The target is a coil-containing protein from Pseudomonadota. The site on it is mostly helical, with a few loop residues, and mixes charged side chains with hydrophobic and aromatic ones.

Target sequence: MDERLQKQRAVTEKLILEAASKIEGSTGFTEHKEFIVRNELGLALDALADYGKHCEVNADYWHLLKKAAEVMGLKEQVKEFRRKRQLARASAIQPGIQPDEPASGGSAG

The binder was a nanobody of 113 residues, which started as: QVQLQESGGGLVQPGGSLRLSCAASGTVSPNGLMGWYRQAPGKERELVASILGRSLTRYAESVEGRFTISRDNVKNTLYLQMNSLKPEDTAMYYCRDVFTKSWGQGTQVTVSS

Co-folded model of the target and the binder:
Amino acid sequence: MDERLQKQRAVTEKLILEAASKIEGSTGFTEHKEFIVRNELGLALDALADYGKHCEVNADYWHLLKKAAEVMGLKEQVKEFRRKRQLARASAIQPGIQPDEPASGGSAG
Amino acid sequence: QVQLQESGGGLVQPGGSLRLSCAASGTVSPNGLMGWYRQAPGKERELVASILGRSLTRYAESVEGRFTISRDNVKNTLYLQMNSLKPEDTAMYYCRDVFTKSWGQGTQVTVSS
Repeated sequence: MDERLQKQRAVTEKLILEAASKIEGSTGFTEHKEFIVRNELGLALDALADYGKHCEVNADYWHLLKKAAEVMGLKEQVKEFRRKRQLARASAIQPGIQPDEPASGGSAG
Repeated sequence: QVQLQESGGGLVQPGGSLRLSCAASGTVSPNGLMGWYRQAPGKERELVASILGRSLTRYAESVEGRFTISRDNVKNTLYLQMNSLKPEDTAMYYCRDVFTKSWGQGTQVTVSS
């Protein structure tokens, strides 16, 4: 069982690092790195979730956090991240925006 | 700018209790990730407890079951209830707001018979 736990931690770390890569170049947010170095992956997950509550992130970000929470067995956080992912998808589509509207070449409107 | 002020430290006997408070002023992230850290003489600062939102709490193994972190967003105050205190809990205790990278000045807890 030590091998299974080690594999779970490795998968979790990779997912957290992948999510973190989506924000590192644009934000200066680095608090998750301190927790990863200390092998405190739950805190790293919390820090990334906290970042997503303060700043807009896309659905892929929440999906990666959801997958990490799943590997860690954190059922309530999985529900929260799934909800956040759904909200992010809805915001990106924005029902009132007409994709590829011909207004730039057209006179319809 | 967030400013954090800890209070509630002191001298107690083993088995005693203390309640630390951290008053936050300035722009505070409601329900954001906050934590209590401690630093004993000659040691590195370590996380004791964290809270995200109203109730997502995590604890260092050495304090689990004895310490309780909580927050009051109306008062902008973070708490640490410390029960069954041991000499090993002797340290300077610091409050942190993780998103703003803010630290308080610390409050001393000394557990000695």

Numbering runs sequentially along each chain and follows no antibody scheme. All structures and binding effects described here are computed predictions, not experimental findings.

In the starting model, the nanobody's CDR1 and CDR2 lay along the target helix running from Gly42 to His54, with the framework also touching target Leu43. CDR3 reached target Phe29, Glu31 and Glu34, as well as His54 and Cys55. Each round mutated the best design so far, initially the starting nanobody, and was judged against it.

The first round introduced p.Leu56Ile + p.Arg58Ser in CDR2, a pair predicted to be severely damaging. The binder's Leu56 had rested against target Gln77. Its Arg58 had formed a salt bridge with target Asp46, packed against Gly42 and Asp46, and hydrogen-bonded to Gln77 and the Gly42 backbone. The variant had no reliable binding pose. Serine has neither arginine's reach nor its charge, a plausible cause, though the two mutations could not be separated.

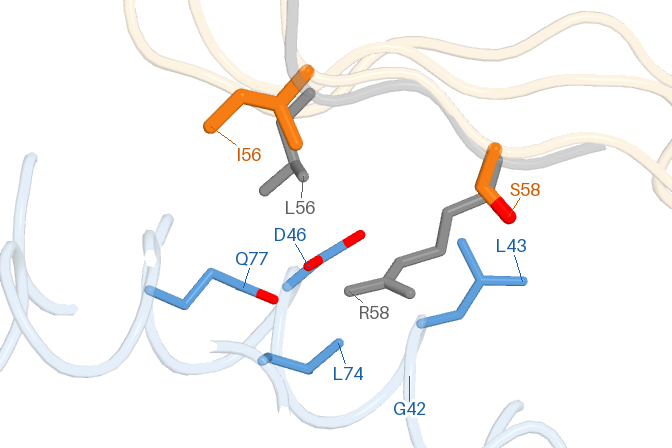
Close-up of p.Leu56Ile + p.Arg58Ser overlaid on the earlier pose, with old side chains in gray, new ones in orange, and target Gly42, Leu43, Asp46, Leu74 and Gln77 in blue. Here and below, any dashes link polar atoms that lie close in one sampled model; some don't hold up in repeat predictions, and the text doesn't count them.

Next came p.Phe99Ile in CDR3, which was predicted to be damaging. The binder's phenylalanine had nestled against target Phe29, His54 and Cys55, and with isoleucine the nanobody could not be placed with confidence. Isoleucine is also hydrophobic, so this patch probably favored the size and flat face of an aromatic ring.

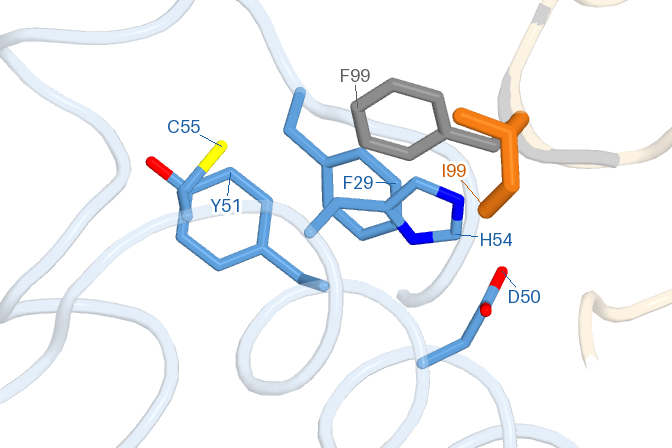
Overlay of p.Phe99Ile on the earlier pose, beside target Phe29, His54 and Cys55.

For p.Gly32Pro + p.Ser50Thr, the prediction was severe damage. Gly32, in the binder's CDR1, had only grazed target Asp50 and His54, and Ser50, in CDR2, had brushed target Leu43. Such light contacts did not explain why no convincing pose remained. Proline restricts the backbone and threonine adds a branch, so either might have disturbed the nanobody's local shape.

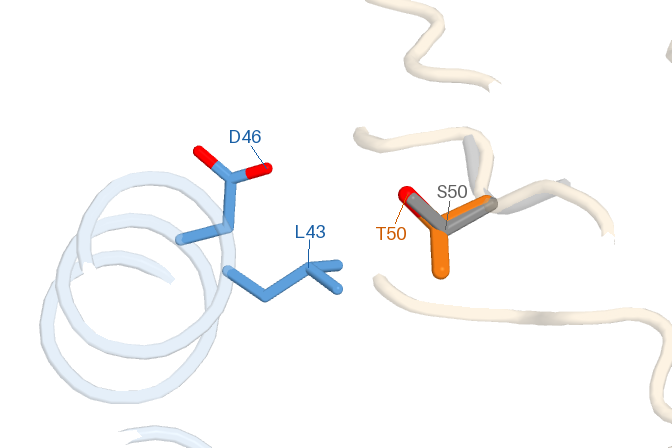
The p.Ser50Thr mutation on the earlier pose, near target Leu43 and Asp46.

The fourth round, p.Arg58Ser + p.Val98Ala, was predicted to be highly damaging. Besides removing the arginine that linked the binder to target Gly42, Asp46 and Gln77, it trimmed a CDR3 valine that had leaned on target Glu31. The binding mode became uncertain, and either loss could have contributed.

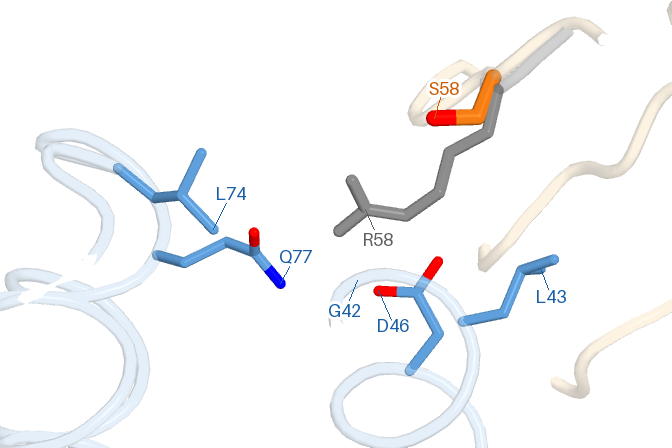
The p.Arg58Ser mutation on the earlier pose, with target Gly42, Asp46 and Gln77.

On its own, p.Arg58Tyr was predicted to be severely damaging. No dependable pose survived, and this time the effect belonged to binder position 58 alone. Tyrosine is large and can donate a hydrogen bond, but it is neutral and its ring is rigid. It presumably could not pair with target Asp46 while also reaching Gln77 and the Gly42 backbone.

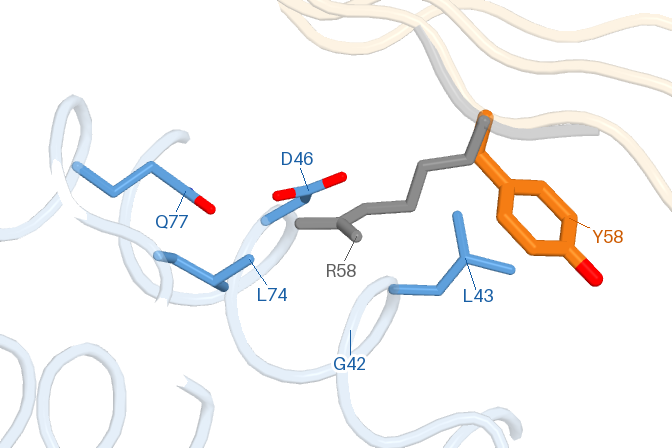
Overlay of p.Arg58Tyr on the earlier pose, facing target Gly42, Asp46 and Gln77.

In CDR3, p.Arg96Asn was predicted to do serious damage. The binder's Arg96 had made a salt bridge with target Glu34, and the variant lacked a credible docked position. Asparagine is polar but short and uncharged, which suggested that this glutamate needed a long, positive partner.

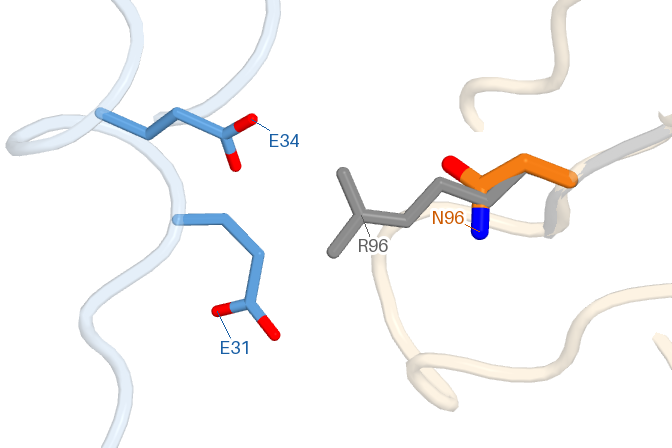
The p.Arg96Asn mutation on the earlier pose, with target Glu31 and Glu34.

The seventh round made p.Ser29Thr in CDR1, and it was predicted to be strongly damaging. The binder's serine had packed against target His54 and hydrogen-bonded to it, whereas the threonine variant had no trustworthy pose. Threonine keeps the hydroxyl and adds only a methyl group, so the contacts offered no clear explanation.

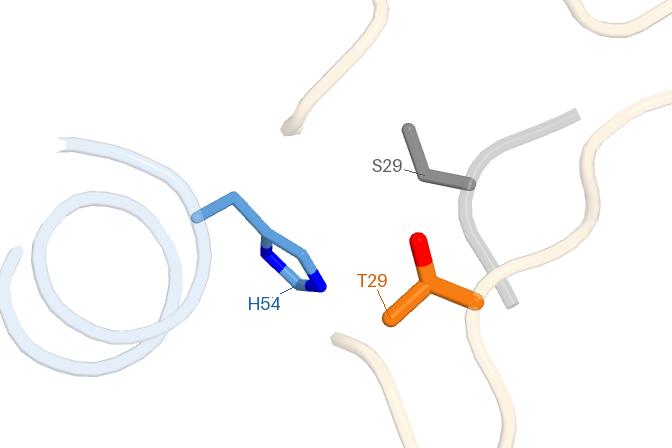
Close-up of p.Ser29Thr beside target His54.

Combining p.Gly53Leu + p.Arg58Ile in CDR2 was predicted to be severely damaging. The binder's Gly53 had only skimmed target Lys53, and leucine added bulk where there had been no side chain. Isoleucine at binder position 58 could offer nothing polar to target Asp46 or Gln77. The complex was no longer well defined, and the glycine mutation's share in that was unknown.

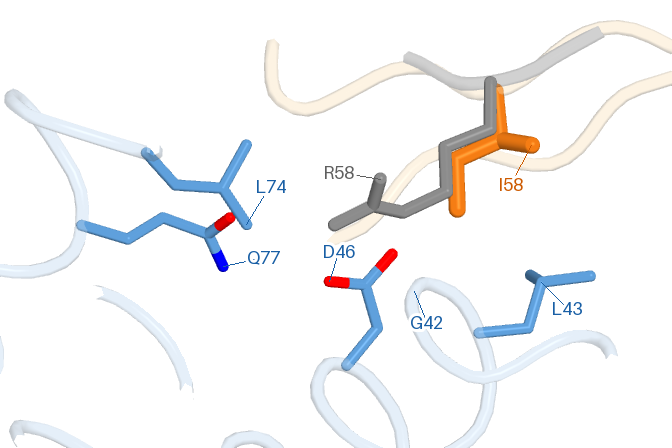
Overlay of p.Arg58Ile on the earlier pose, near target Gly42, Asp46 and Gln77.

At the same two positions, p.Gly53Asp + p.Arg58Gly was predicted to be very damaging. An aspartate might in principle have attracted target Lys53, but the pair also stripped away the whole side chain that had engaged target Asp46. With no reliable pose to inspect, any benefit from the new acid could not be assessed.

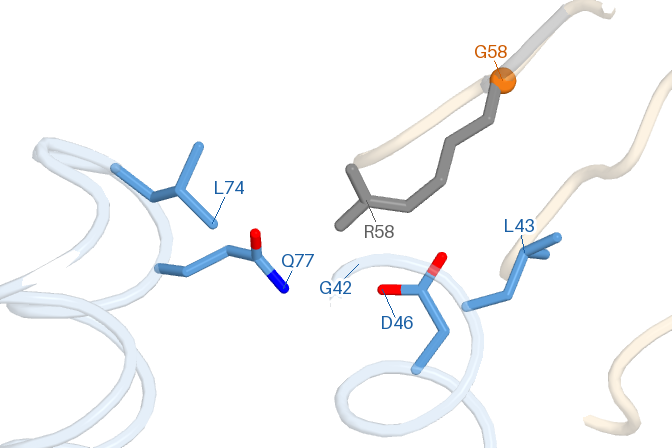
The p.Arg58Gly mutation on the earlier pose, with target Gly42, Asp46 and Gln77.

Severe damage was the prediction for p.Ser50Val. The binder's serine had made only glancing contact with target Leu43, and although valine might seem a natural neighbor for leucine, the variant did not dock convincingly. Both valine and the earlier threonine branch close to the backbone, so there may have been too little room. The old contact alone did not account for the effect.

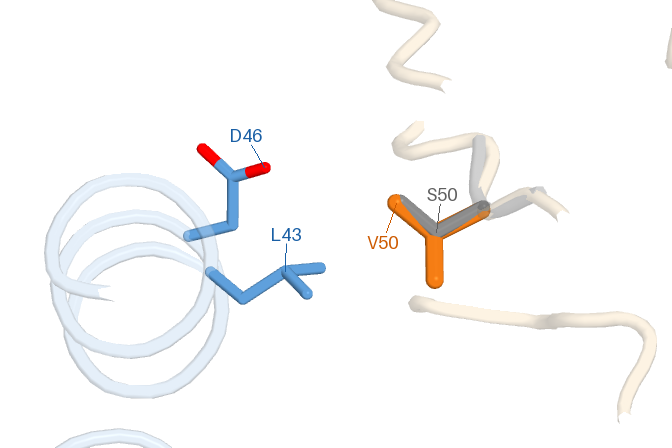
Overlay of p.Ser50Val on the earlier pose, beside target Leu43 and Asp46.

The eleventh round paired p.Gly32Leu + p.Phe99Lys and was predicted to be severely damaging. It put a bulky side chain on a CDR1 residue lying close to target Asp50 and His54. It also replaced the ring that had sat against target Phe29, His54 and Cys55 with a flexible, charged chain. Crowding or lost aromatic packing could each have left the pose unresolved.

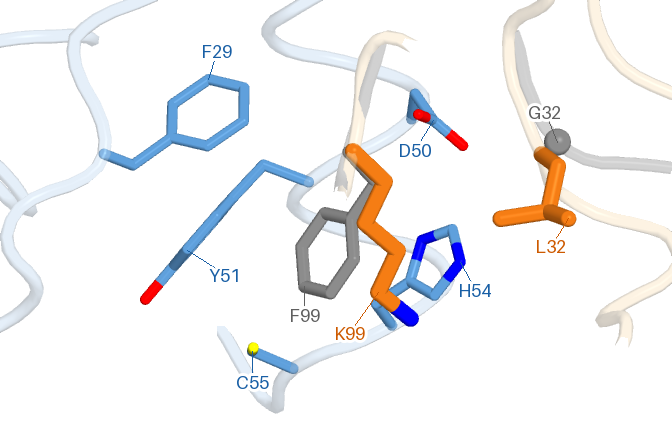
The p.Gly32Leu + p.Phe99Lys pair on the earlier pose, with target Phe29, Asp50, His54 and Cys55.

Then p.Asn31Asp, in CDR1, was predicted to be advantageous. The binder's asparagine had scarcely reached target Lys53, while the aspartate formed a hydrogen bond to that lysine through its own backbone. No salt bridge appeared, but a negative charge near a lysine, gained with almost no change of shape, may have helped settle the loop. This variant became the best design so far, and Asp31 was carried forward.

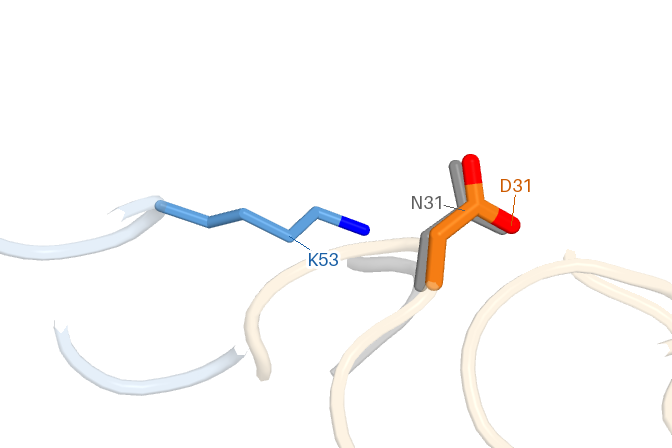
Close-up of p.Asn31Asp next to target Lys53.

On that background, p.Leu33Ile was predicted to be highly damaging. Leu33, in the binder's CDR1, had lain against target Asp46, Ala47 and Asp50, with its backbone hydrogen-bonded to Asp50. Isoleucine gave no dependable pose. The two residues have the same size and similar hydrophobicity, so the likely problem was shape: moving the branch toward the backbone could spoil a close fit against the helix.

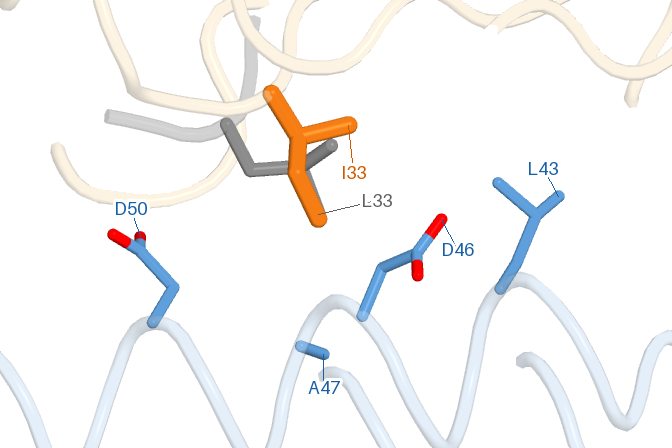
Close-up of p.Leu33Ile against target Asp46, Ala47 and Asp50.

The fourteenth round brought p.Ser29Val + p.Thr100Ser, together predicted to be advantageous. The binder's Val29 kept the packing against target His54 and gave up serine's hydrogen bond, while position 100 in CDR3 had no persistent target contact before or after. A nonpolar surface may have suited the histidine ring, but neither mutation was tested alone. The contacts also left unexplained why the similarly shaped threonine had fared so differently on the starting background. Both mutations joined Asp31 in the best design so far.

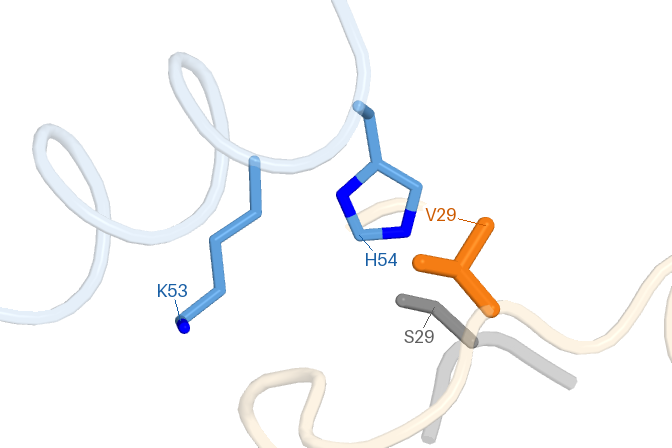
Close-up of p.Ser29Val with target Lys53 and His54.

Tried on this updated design, p.Ser50Val was predicted to be severely damaging. As before, the binder's serine had just brushed target Leu43, and valine left the nanobody without a settled pose. Seeing this on two backgrounds supported a need for a small residue here, or for serine's particular role within the nanobody.

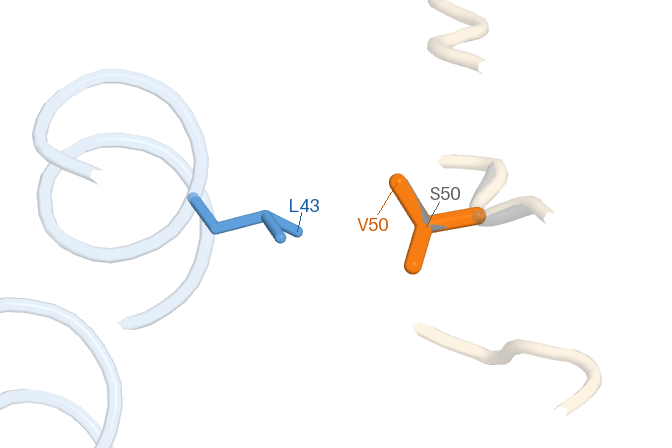
Overlay of p.Ser50Val on the earlier pose, near target Leu43.

The pair p.Asp31Asn + p.Val98Gly was predicted to cause severe damage. It reversed the earlier mutation at binder position 31, whose aspartate only lightly touched target Lys53 in the current model. It also removed the valine packing against target Glu31 and probably loosened CDR3. No convincing pose remained, and the loss could not be apportioned between the two.

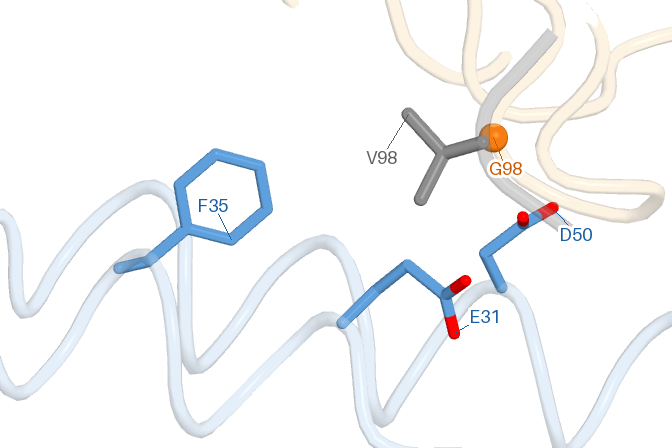
The p.Val98Gly mutation on the earlier pose, with target Glu31, Phe35 and Asp50.

With p.Arg58Thr, the predicted effect was strongly damaging. In the best design so far, the binder's arginine packed against target Gly42 and Leu43 and still made its polar links to Asp46, Gln77 and the Gly42 backbone. Threonine was presumably too short to span them and had no charge to offer, and the variant could not be docked reliably.

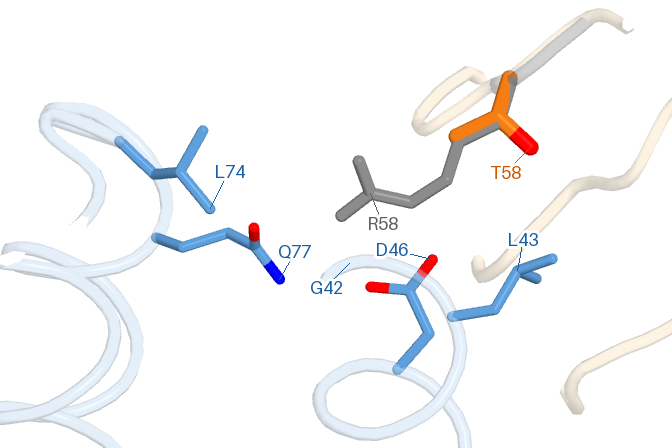
Overlay of p.Arg58Thr on the earlier pose, with target Gly42, Leu43, Asp46 and Gln77.

In CDR2, p.Leu52Met + p.Leu56Met was predicted to be damaging. The binder's Met52 kept leucine's contacts with target Asp46, Asp50 and Lys53 and added Ala49, while Met56 still rested on target Gln77. However, the binder's Arg58 lost its hydrogen bond to Gln77. The longer, more flexible methionines may have shifted that arrangement, so that wider contact came at the expense of a neighbor's interaction.

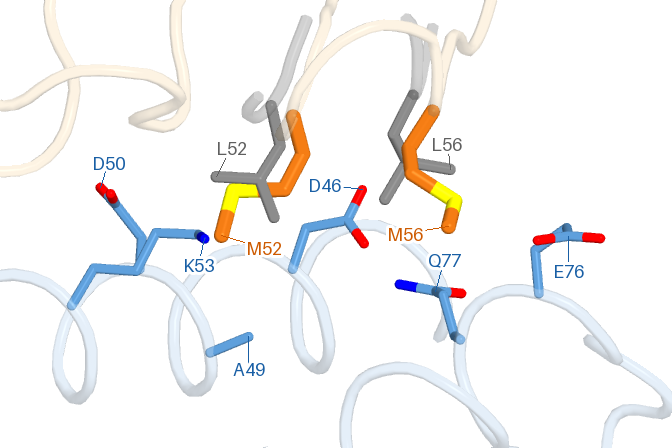
Close-up of p.Leu52Met + p.Leu56Met with target Asp46, Ala49, Asp50, Lys53 and Gln77.

The nineteenth round, p.Arg58His, was predicted to be severely damaging. This variant did retain a pose, in which the binder's histidine packed against target Leu43 and hydrogen-bonded to Asp46. Gone were the salt bridge and the contacts with target Gly42 and Gln77. A shorter, mostly neutral side chain apparently reproduced only part of what arginine had done.

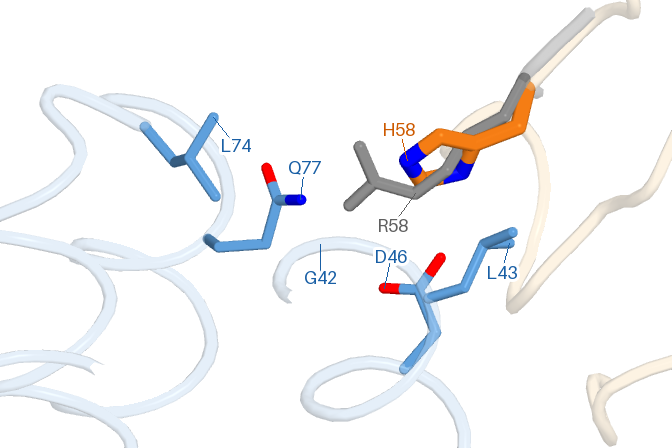
Close-up of p.Arg58His among target Gly42, Leu43, Asp46 and Gln77.

The best design overall came from the fourteenth round and carried p.Ser29Val + p.Asn31Asp + p.Thr100Ser. It was predicted to be much better than the starting nanobody, with moderate confidence in the modelled interface.

Final sequence: QVQLQESGGGLVQPGGSLRLSCAASGTVVPDGLMGWYRQAPGKERELVASILGRSLTRYAESVEGRFTISRDNVKNTLYLQMNSLKPEDTAMYYCRDVFSKSWGQGTQVTVSS

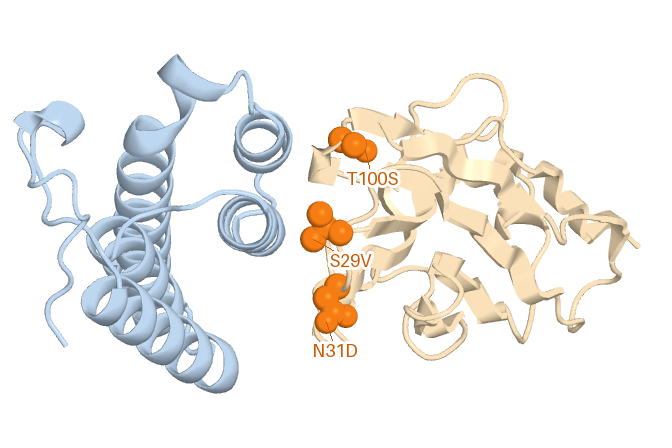
The whole final complex, with the target in pale blue, the binder in pale orange, and side chains that differ from the start as orange spheres.

For this target, the predictions favored long, positive side chains facing the acidic residues. Binder Arg58 paired with target Asp46 while reaching Gly42 and Gln77, and every variant that replaced it fared much worse. Binder Arg96 served target Glu34 and could not be exchanged for asparagine. The final model also showed binder Lys101 against target Glu31 and hydrogen-bonded to the Gly28 backbone, and framework Glu44 in a salt bridge with target Arg38, though neither position was tested.

The nonpolar contacts appeared to depend on shape. The models favored leucine at binder position 33 against target Asp46, Ala47 and Asp50, and an aromatic ring at 99 against target Phe29, Tyr51, His54 and Cys55. Leucines at binder positions 52 and 56 did better as a pair than methionines. Binder Leu47 covered target Leu43, and Val98 lay on target Glu31.

The predicted gains came at the edge of this core, from an aspartate at binder position 31 near target Lys53, and from Val29 against target His54 in combination with Ser100. The predictions argued against removing either arginine's charge, swapping Leu33 or Phe99 for isoleucine, and putting a branched residue at binder position 50. The glycines at binder positions 32 and 53 seemed safest left alone, although they were only ever mutated alongside other residues.